# Mutating a minibinder against an archaeal ArsR-type protein

The target was an archaeal protein containing an ArsR-type helix-turn-helix domain, a fold common among DNA-binding regulators.

Target sequence: MNLGLVDSSCTPIERIAQLRSRTKEIDERTFRELEAFFSALGDTTRLKILKLIANEELCSCEVMAALELTQPTTSHHLGILERAGLLSSRRNGKWVFYQIASPKIQTLISKSVSLIEETG

Its site combined a helical face (C61, E62, M64, A65, Q71), strand residues (R90, R91, N92, W95, F97) and nearby loops (E56 to C59, E68 to T70, G93, K94). The binder, 69 residues long, approached with its second and third helices and the loop between them.

Starting binder sequence: SLVARLRAMVRRAEETGDPELFAELHQKFHDYIRGKAEAGDDEEDEEADEIYRLHQEFFRVVERARRAR

Predicted structure:
């Protein structure tokens, strides 16, 4: 009964198929990775950490001091950011240094700030 | 040694609350941390580990001084 649109949604079947195809351009695994990526960004403290680290390596101690965080809280947030691919790290003994994983992440944050300041 | 000097300075800062010592320690730890960051070395180093522990202690001394205000 396609002619009257009587038994489904208000949207024709061909339109529904067209809409569904848009999400199939990206597989489910990638959608889950995108979810984790944006979830890691969805925290005020983690956004501040990313802003701090900018274009230089910082030790976890410098992040702790700048944001006045405890060591467990700092480790928690840095771990989330590293697992999401937003930060990378290296060790020098007990010293751990973090950096932005890609310059594209800084661009994303900067453009997001600009968007919010214009209209939100 | 650097470790011995820093340890003595941290103890003196804690005992006296001298803001000049706090400022000097902040600068000395900053310079050390920047040197480690620039070196890119990940090998075990007893001096670096001890300075890490002293830096953690200094952080606690700073926090206690801030609270005592």

Every structure and binding outcome described here was computed, and none was measured. Each trial was built from, and compared with, the best design so far, initially the starting binder. Mutated positions always belong to the binder.

## Trial 1: R to H at position 34

With this mutation adopted, the binder was predicted to hold the target more loosely. R34, on helix 2, had formed a salt bridge with target E62 and a hydrogen bond to the E57 backbone. The variant could not be placed reliably and was dropped. Histidine, shorter and mostly uncharged, probably could not supply those links.

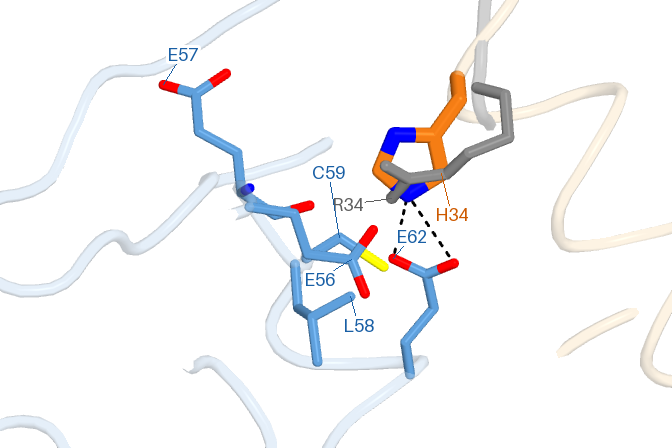
R to H at position 34 near target E57 and E62, with the old side chain gray, the new one orange and target residues blue. Only one of the repeated predictions is pictured each time, with dashes for its possible hydrogen bonds; the text goes by what most predictions agree on, which may be fewer bonds.

## Trial 2: D to A at position 49

The alanine variant was expected to be less able to bind. D49, on helix 3, had rested against target K94 and hydrogen-bonded to its backbone. A methyl group offers neither a hydrogen bond nor a negative charge beside that lysine, which may explain why no dependable complex emerged. D49 stayed.

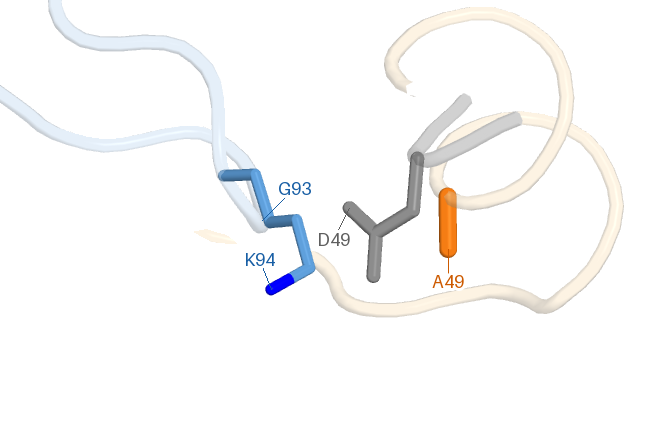
D to A at position 49 beside target G93 and K94.

## Trial 3: Y to W at position 52, H to Q at position 55, F to M at position 59

Modelling said these helix 3 mutations left the interface about as strong as before. W52 still lay against target K94 and W95, and M59 against M64 and A65, while Q55 kept C61 but lost W95. Elsewhere, binder D41 gained a salt bridge with target R90, and D49 lost its hydrogen bond. Gains and losses apparently balanced, and the set was not kept.

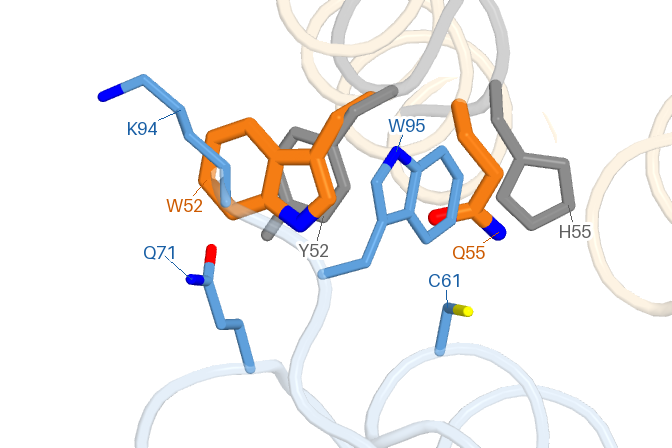
Y to W at position 52 and H to Q at position 55, with target C61, K94 and W95.

## Trial 4: I to V at position 33

The computed effect on binding was essentially null. Valine, on helix 2, touched target C59, E62 and W95 just as isoleucine had, suggesting that a slightly smaller branched side chain sufficed. Binder D49 again lost its hydrogen bond, so that bond alone seemed not to explain trial 2. I33 was retained.

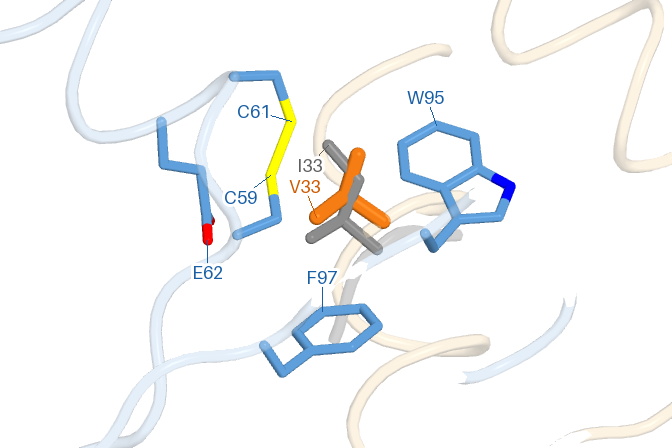
I to V at position 33 among target C59, E62 and W95.

## Trial 5: R to K at position 34, A to P at position 37, Y to L at position 52

These mutations probably left the binder holding less tightly, according to the prediction. Its placement became uncertain, and they were discarded. Lysine kept the charge of R34 but had fewer hydrogen-bonding options. Proline could have distorted helix 2 where A37 met target R90 and F97, and leucine removed the ring beside K94 and W95. Any of these might have been responsible.

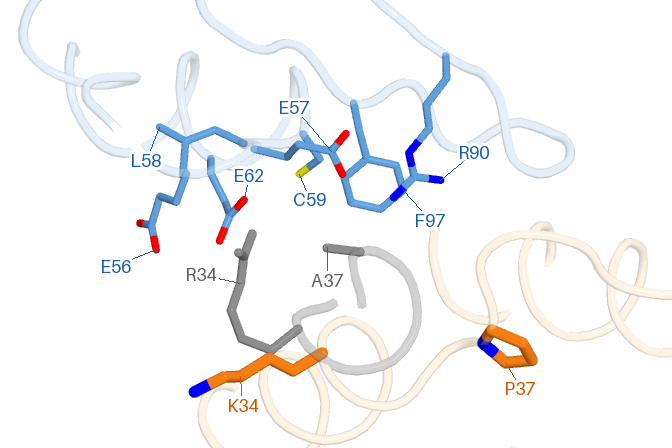
R to K at position 34 and A to P at position 37, laid onto the earlier design's pose near target E57, E62, R90 and F97.

## Trial 6: D to E at position 42, Y to L at position 52, Q to M at position 56

Predicted engagement of the target waned. Loop residue D42 had only grazed target R91, N92 and G93, and Q56 on helix 3 had only grazed Q71, whereas Y52 had sat firmly against K94 and W95. The variant found no reliable position and was dropped. Leucine at 52, shared with trial 5, was a suspect but was never tested alone.

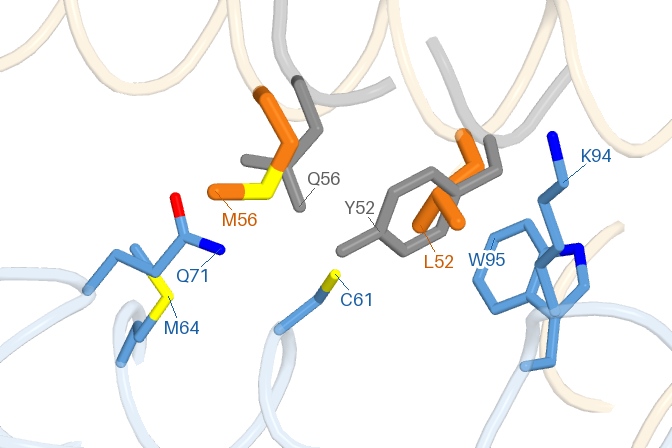
Y to L at position 52 and Q to M at position 56, with target Q71, K94 and W95.

## Trial 7: I to M at position 33, D to Y at position 41

Once these mutations were made, modelled binding loosened. I33 had nestled among target C59, E62 and W95, and the D41 backbone had hydrogen-bonded to N92. An unbranched methionine may have fitted poorly, or tyrosine may have crowded the loop, but no trustworthy complex was available to tell. Neither was kept.

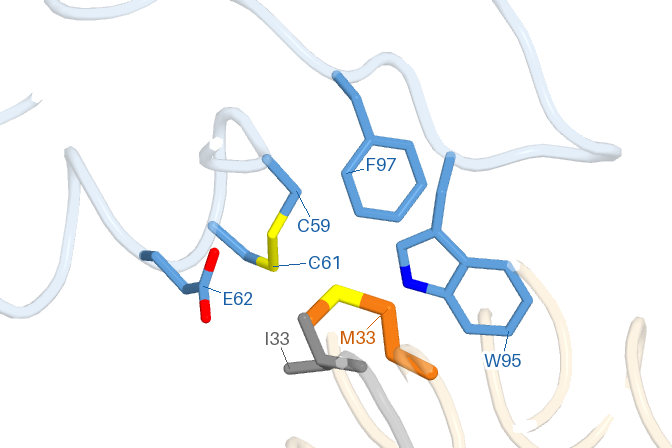
I to M at position 33 near target C59, E62 and W95.

## Trial 8: H to F at position 30, D to G at position 41

This pair was predicted to leave the binder better able to bind. H30, on helix 2, had made no steady contact, whereas F30 lay against target C61 and E62. G41 gave up the backbone hydrogen bond to N92, and binder I33 exchanged target E62 for F97. Added nonpolar contact, a more flexible loop, or both may have helped. This became the best design so far.

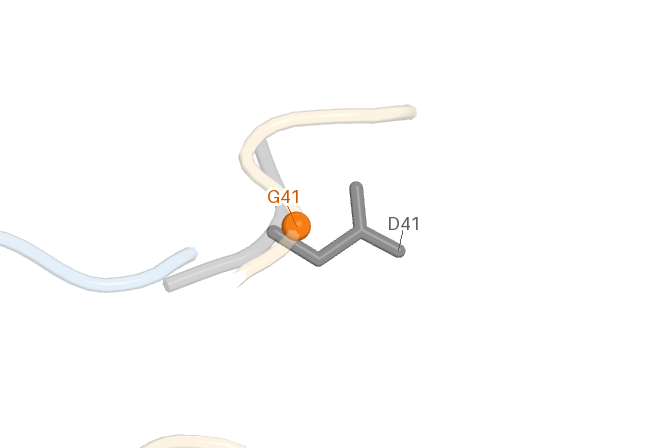
D to G at position 41, with the old binder laid onto the new pose and no target residue close enough to draw.

## Trial 9: F to Y at position 30, Y to W at position 52

The model said these mutations weakened the interface. Y30 lost target C61 and only brushed E62, while W52 preserved the contacts with K94 and W95. Binder F59 also lost target C61 and A65. Since W52 had been tolerated in trial 3, the new hydroxyl at 30 seemed the likelier cause, although it was not isolated. Both were discarded.

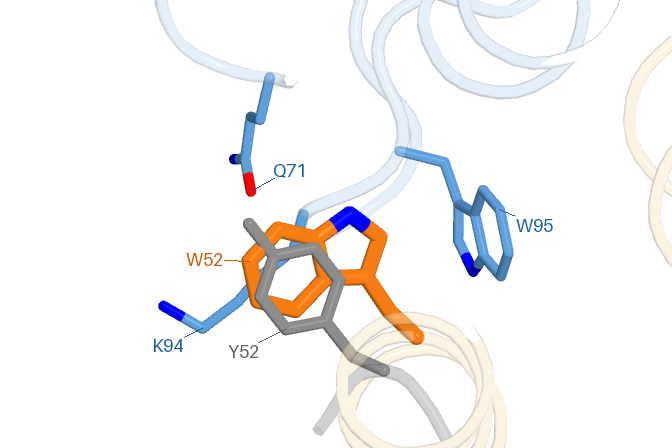
Y to W at position 52, with target Q71, K94 and W95.

## Trial 10: I to L at position 33, R to Y at position 34, R to H at position 66

The computed effect was strongly unfavorable. I33 had touched target C59, W95 and F97, R34 had bonded to E57 and E62, and R66 on helix 3 had leaned against E68. Removing two positive charges beside glutamates plausibly hurt, as might reshaping position 33. The variant had no credible placement and was dropped.

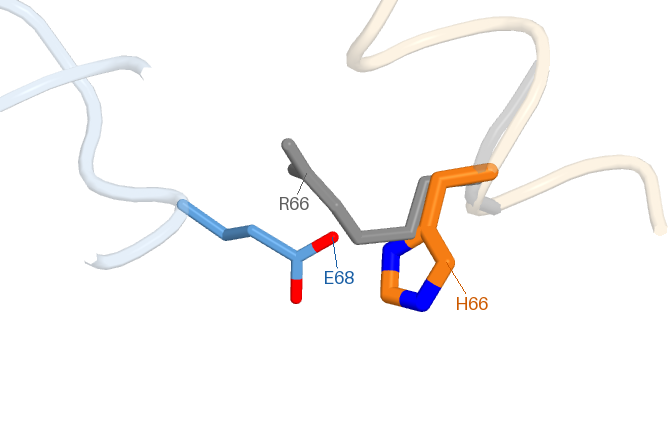
R to H at position 66, laid onto the earlier design's pose beside target E68.

## Trial 11: E to N at position 43, Y to F at position 52, H to N at position 55

The prediction was that these mutations probably tightened binding. Loop residue E43 had lacked a steady partner, but N43 made a backbone hydrogen bond to target N92. F52 kept K94 and W95, suggesting that the tyrosine hydroxyl was dispensable, and N55 touched W95 as well as C61. The credit could not be divided, and all three were carried forward.

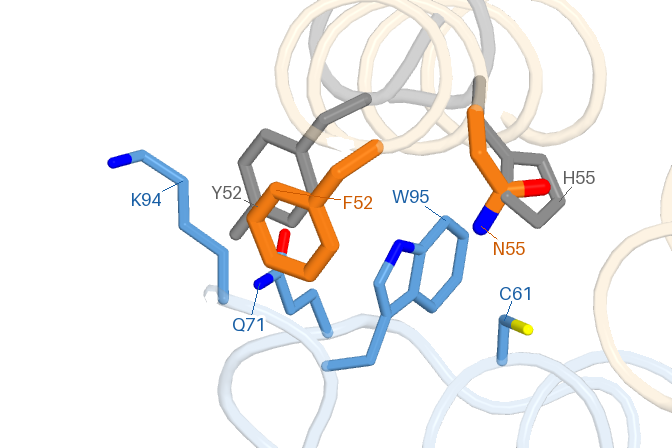
Y to F at position 52 and H to N at position 55, with target C61, K94 and W95.

## Trial 12: E to W at position 44, I to F at position 51, F to I at position 59

Modelled engagement fell sharply. Loop residue E44 had barely reached target G93, and I51 on helix 3 had barely reached W95, while F59 had covered C61, M64 and A65. The new rings may have been too bulky, or isoleucine too short to span that patch. No reliable complex formed, and the set was discarded.

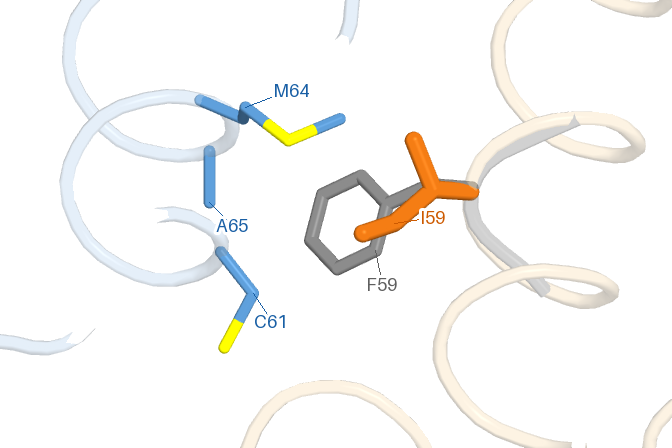
F to I at position 59, laid onto the earlier design's pose near target C61, M64 and A65.

## Trial 13: A to R at position 37

With arginine adopted, the binder was predicted to bind more tightly. A37 had touched target F97 and made a backbone hydrogen bond to R90. R37 kept both, formed salt bridges with E56 and E62, and hydrogen-bonded to the E57 backbone. Binder R34 lost its links to target E57 and E62, so R37 appeared to take over that role while reaching one more acid. The mutation was kept.

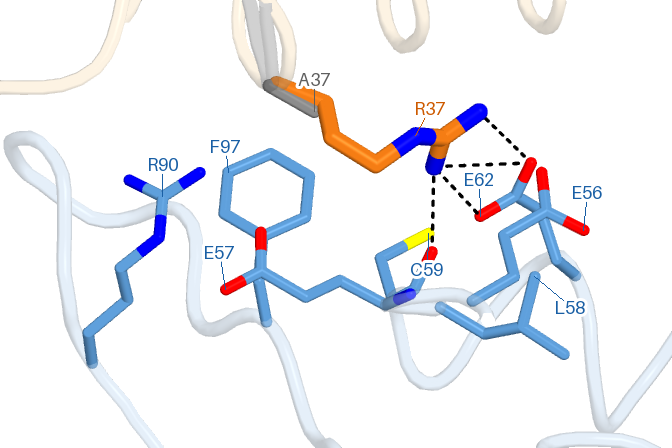
A to R at position 37 among target E56, E57, E62, R90 and F97.

## Trial 14: F to H at position 30, D to S at position 42

This variant was expected to be much less able to bind. Restoring H30 removed the contact with target E62. D42 had by now formed a salt bridge with R91 and a hydrogen bond to the G93 backbone, whereas the short, neutral S42 merely skimmed that region. Binder G40 also lost its backbone bond to target N92. Either mutation could have contributed, and neither was kept.

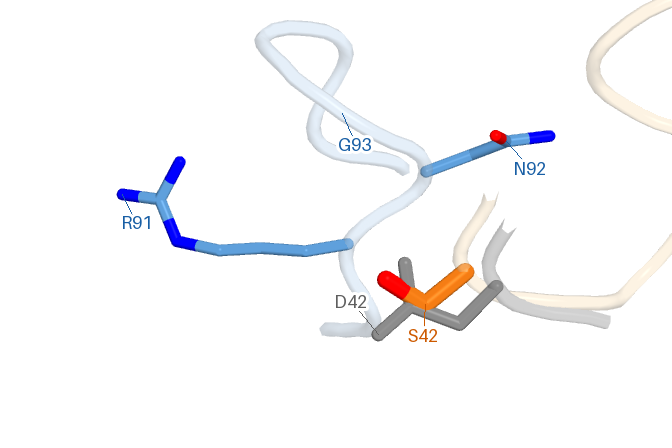
D to S at position 42 beside target R91, N92 and G93.

## Trial 15: K to V at position 36, A to S at position 48, F to M at position 59

Modelling said these mutations strengthened the interface. V36, on helix 2, kept lysine's contacts with target W95 and F97 and bonded to N92 through its backbone. S48, on helix 3, added a side-chain hydrogen bond to W95 alongside the existing backbone one. M59 retained M64 and A65 but lost C61. A compact nonpolar group and a small hydroxyl plausibly suited the surroundings of W95, though neither was isolated. All three were carried forward.

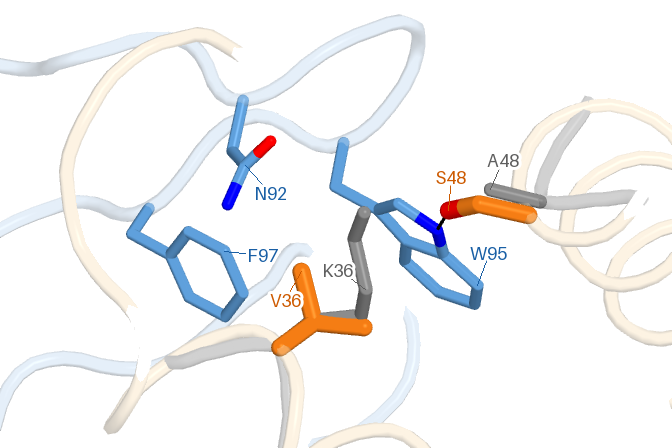
K to V at position 36 and A to S at position 48, with target N92, W95 and F97.

## Trial 16: R to K at position 37, D to N at position 42, F to H at position 52

The computed effect on binding was markedly unfavorable. Lysine would struggle to reproduce the bonds from R37 to target E56, E57 and E62. Asparagine removed the negative charge beside R91, and histidine put a more polar ring against K94 and W95. The variant could not be placed with confidence, leaving the cause unresolved, and it was dropped.

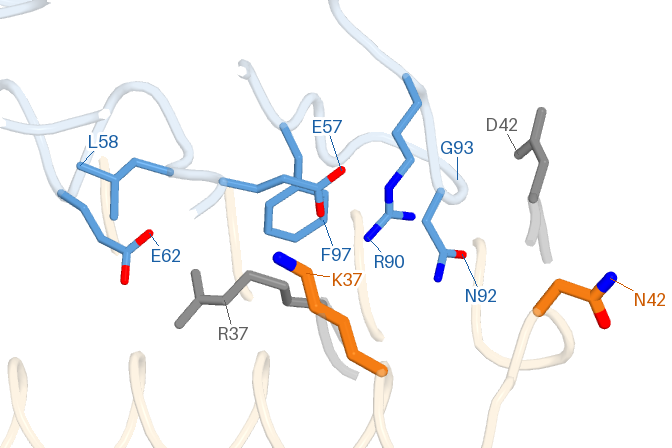
R to K at position 37 and D to N at position 42, laid onto the earlier design's pose near target E57, E62, N92 and G93.

## The final design

The best design overall came from trial 15 and combined the mutations of trials 8, 11, 13 and 15. It was predicted to bind far better than the starting binder, with a confidently modelled interface.

Final binder sequence: SLVARLRAMVRRAEETGDPELFAELHQKFFDYIRGVREAGGDNEDEESDEIFRLNQEFMRVVERARRAR

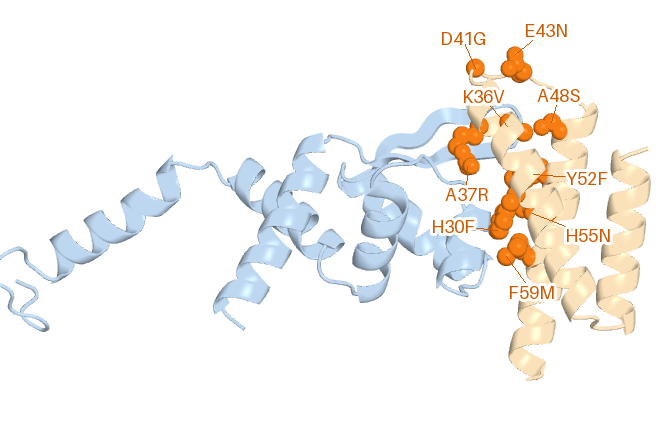
The whole final complex, with the target pale blue, the binder pale orange and side chains that differ from the start shown as orange spheres.

## What this target wants from a binder

The predictions favored nonpolar cover around target W95 and F97, supplied by binder Y32, I33, V36 and F52. Position 33 accepted isoleucine or valine, and position 52 accepted phenylalanine, tyrosine or tryptophan. Small polar side chains, S48 and N55, flanked W95. Against the target's helical face, the favored designs carried phenylalanine at 30 and phenylalanine or methionine at 59.

They also favored complementary charges: arginine reaching the target's acidic patch at E56 and E62, best from position 37, and aspartates at 42 and 49 beside target R91 and K94. The binder's loop, carrying G41 and N43, engaged target N92 through backbone hydrogen bonds from positions 40 and 43.

The clearest changes to avoid, each predicted to weaken binding on its own, were alanine at 49 and histidine at 34 while R34 served the acidic patch. Less certain, because they came in combinations, were the warnings against lysine in place of those arginines, proline at 37, more polar rings at 30, leucine or histidine at 52, isoleucine at 59, bulky loop residues and replacement of D42.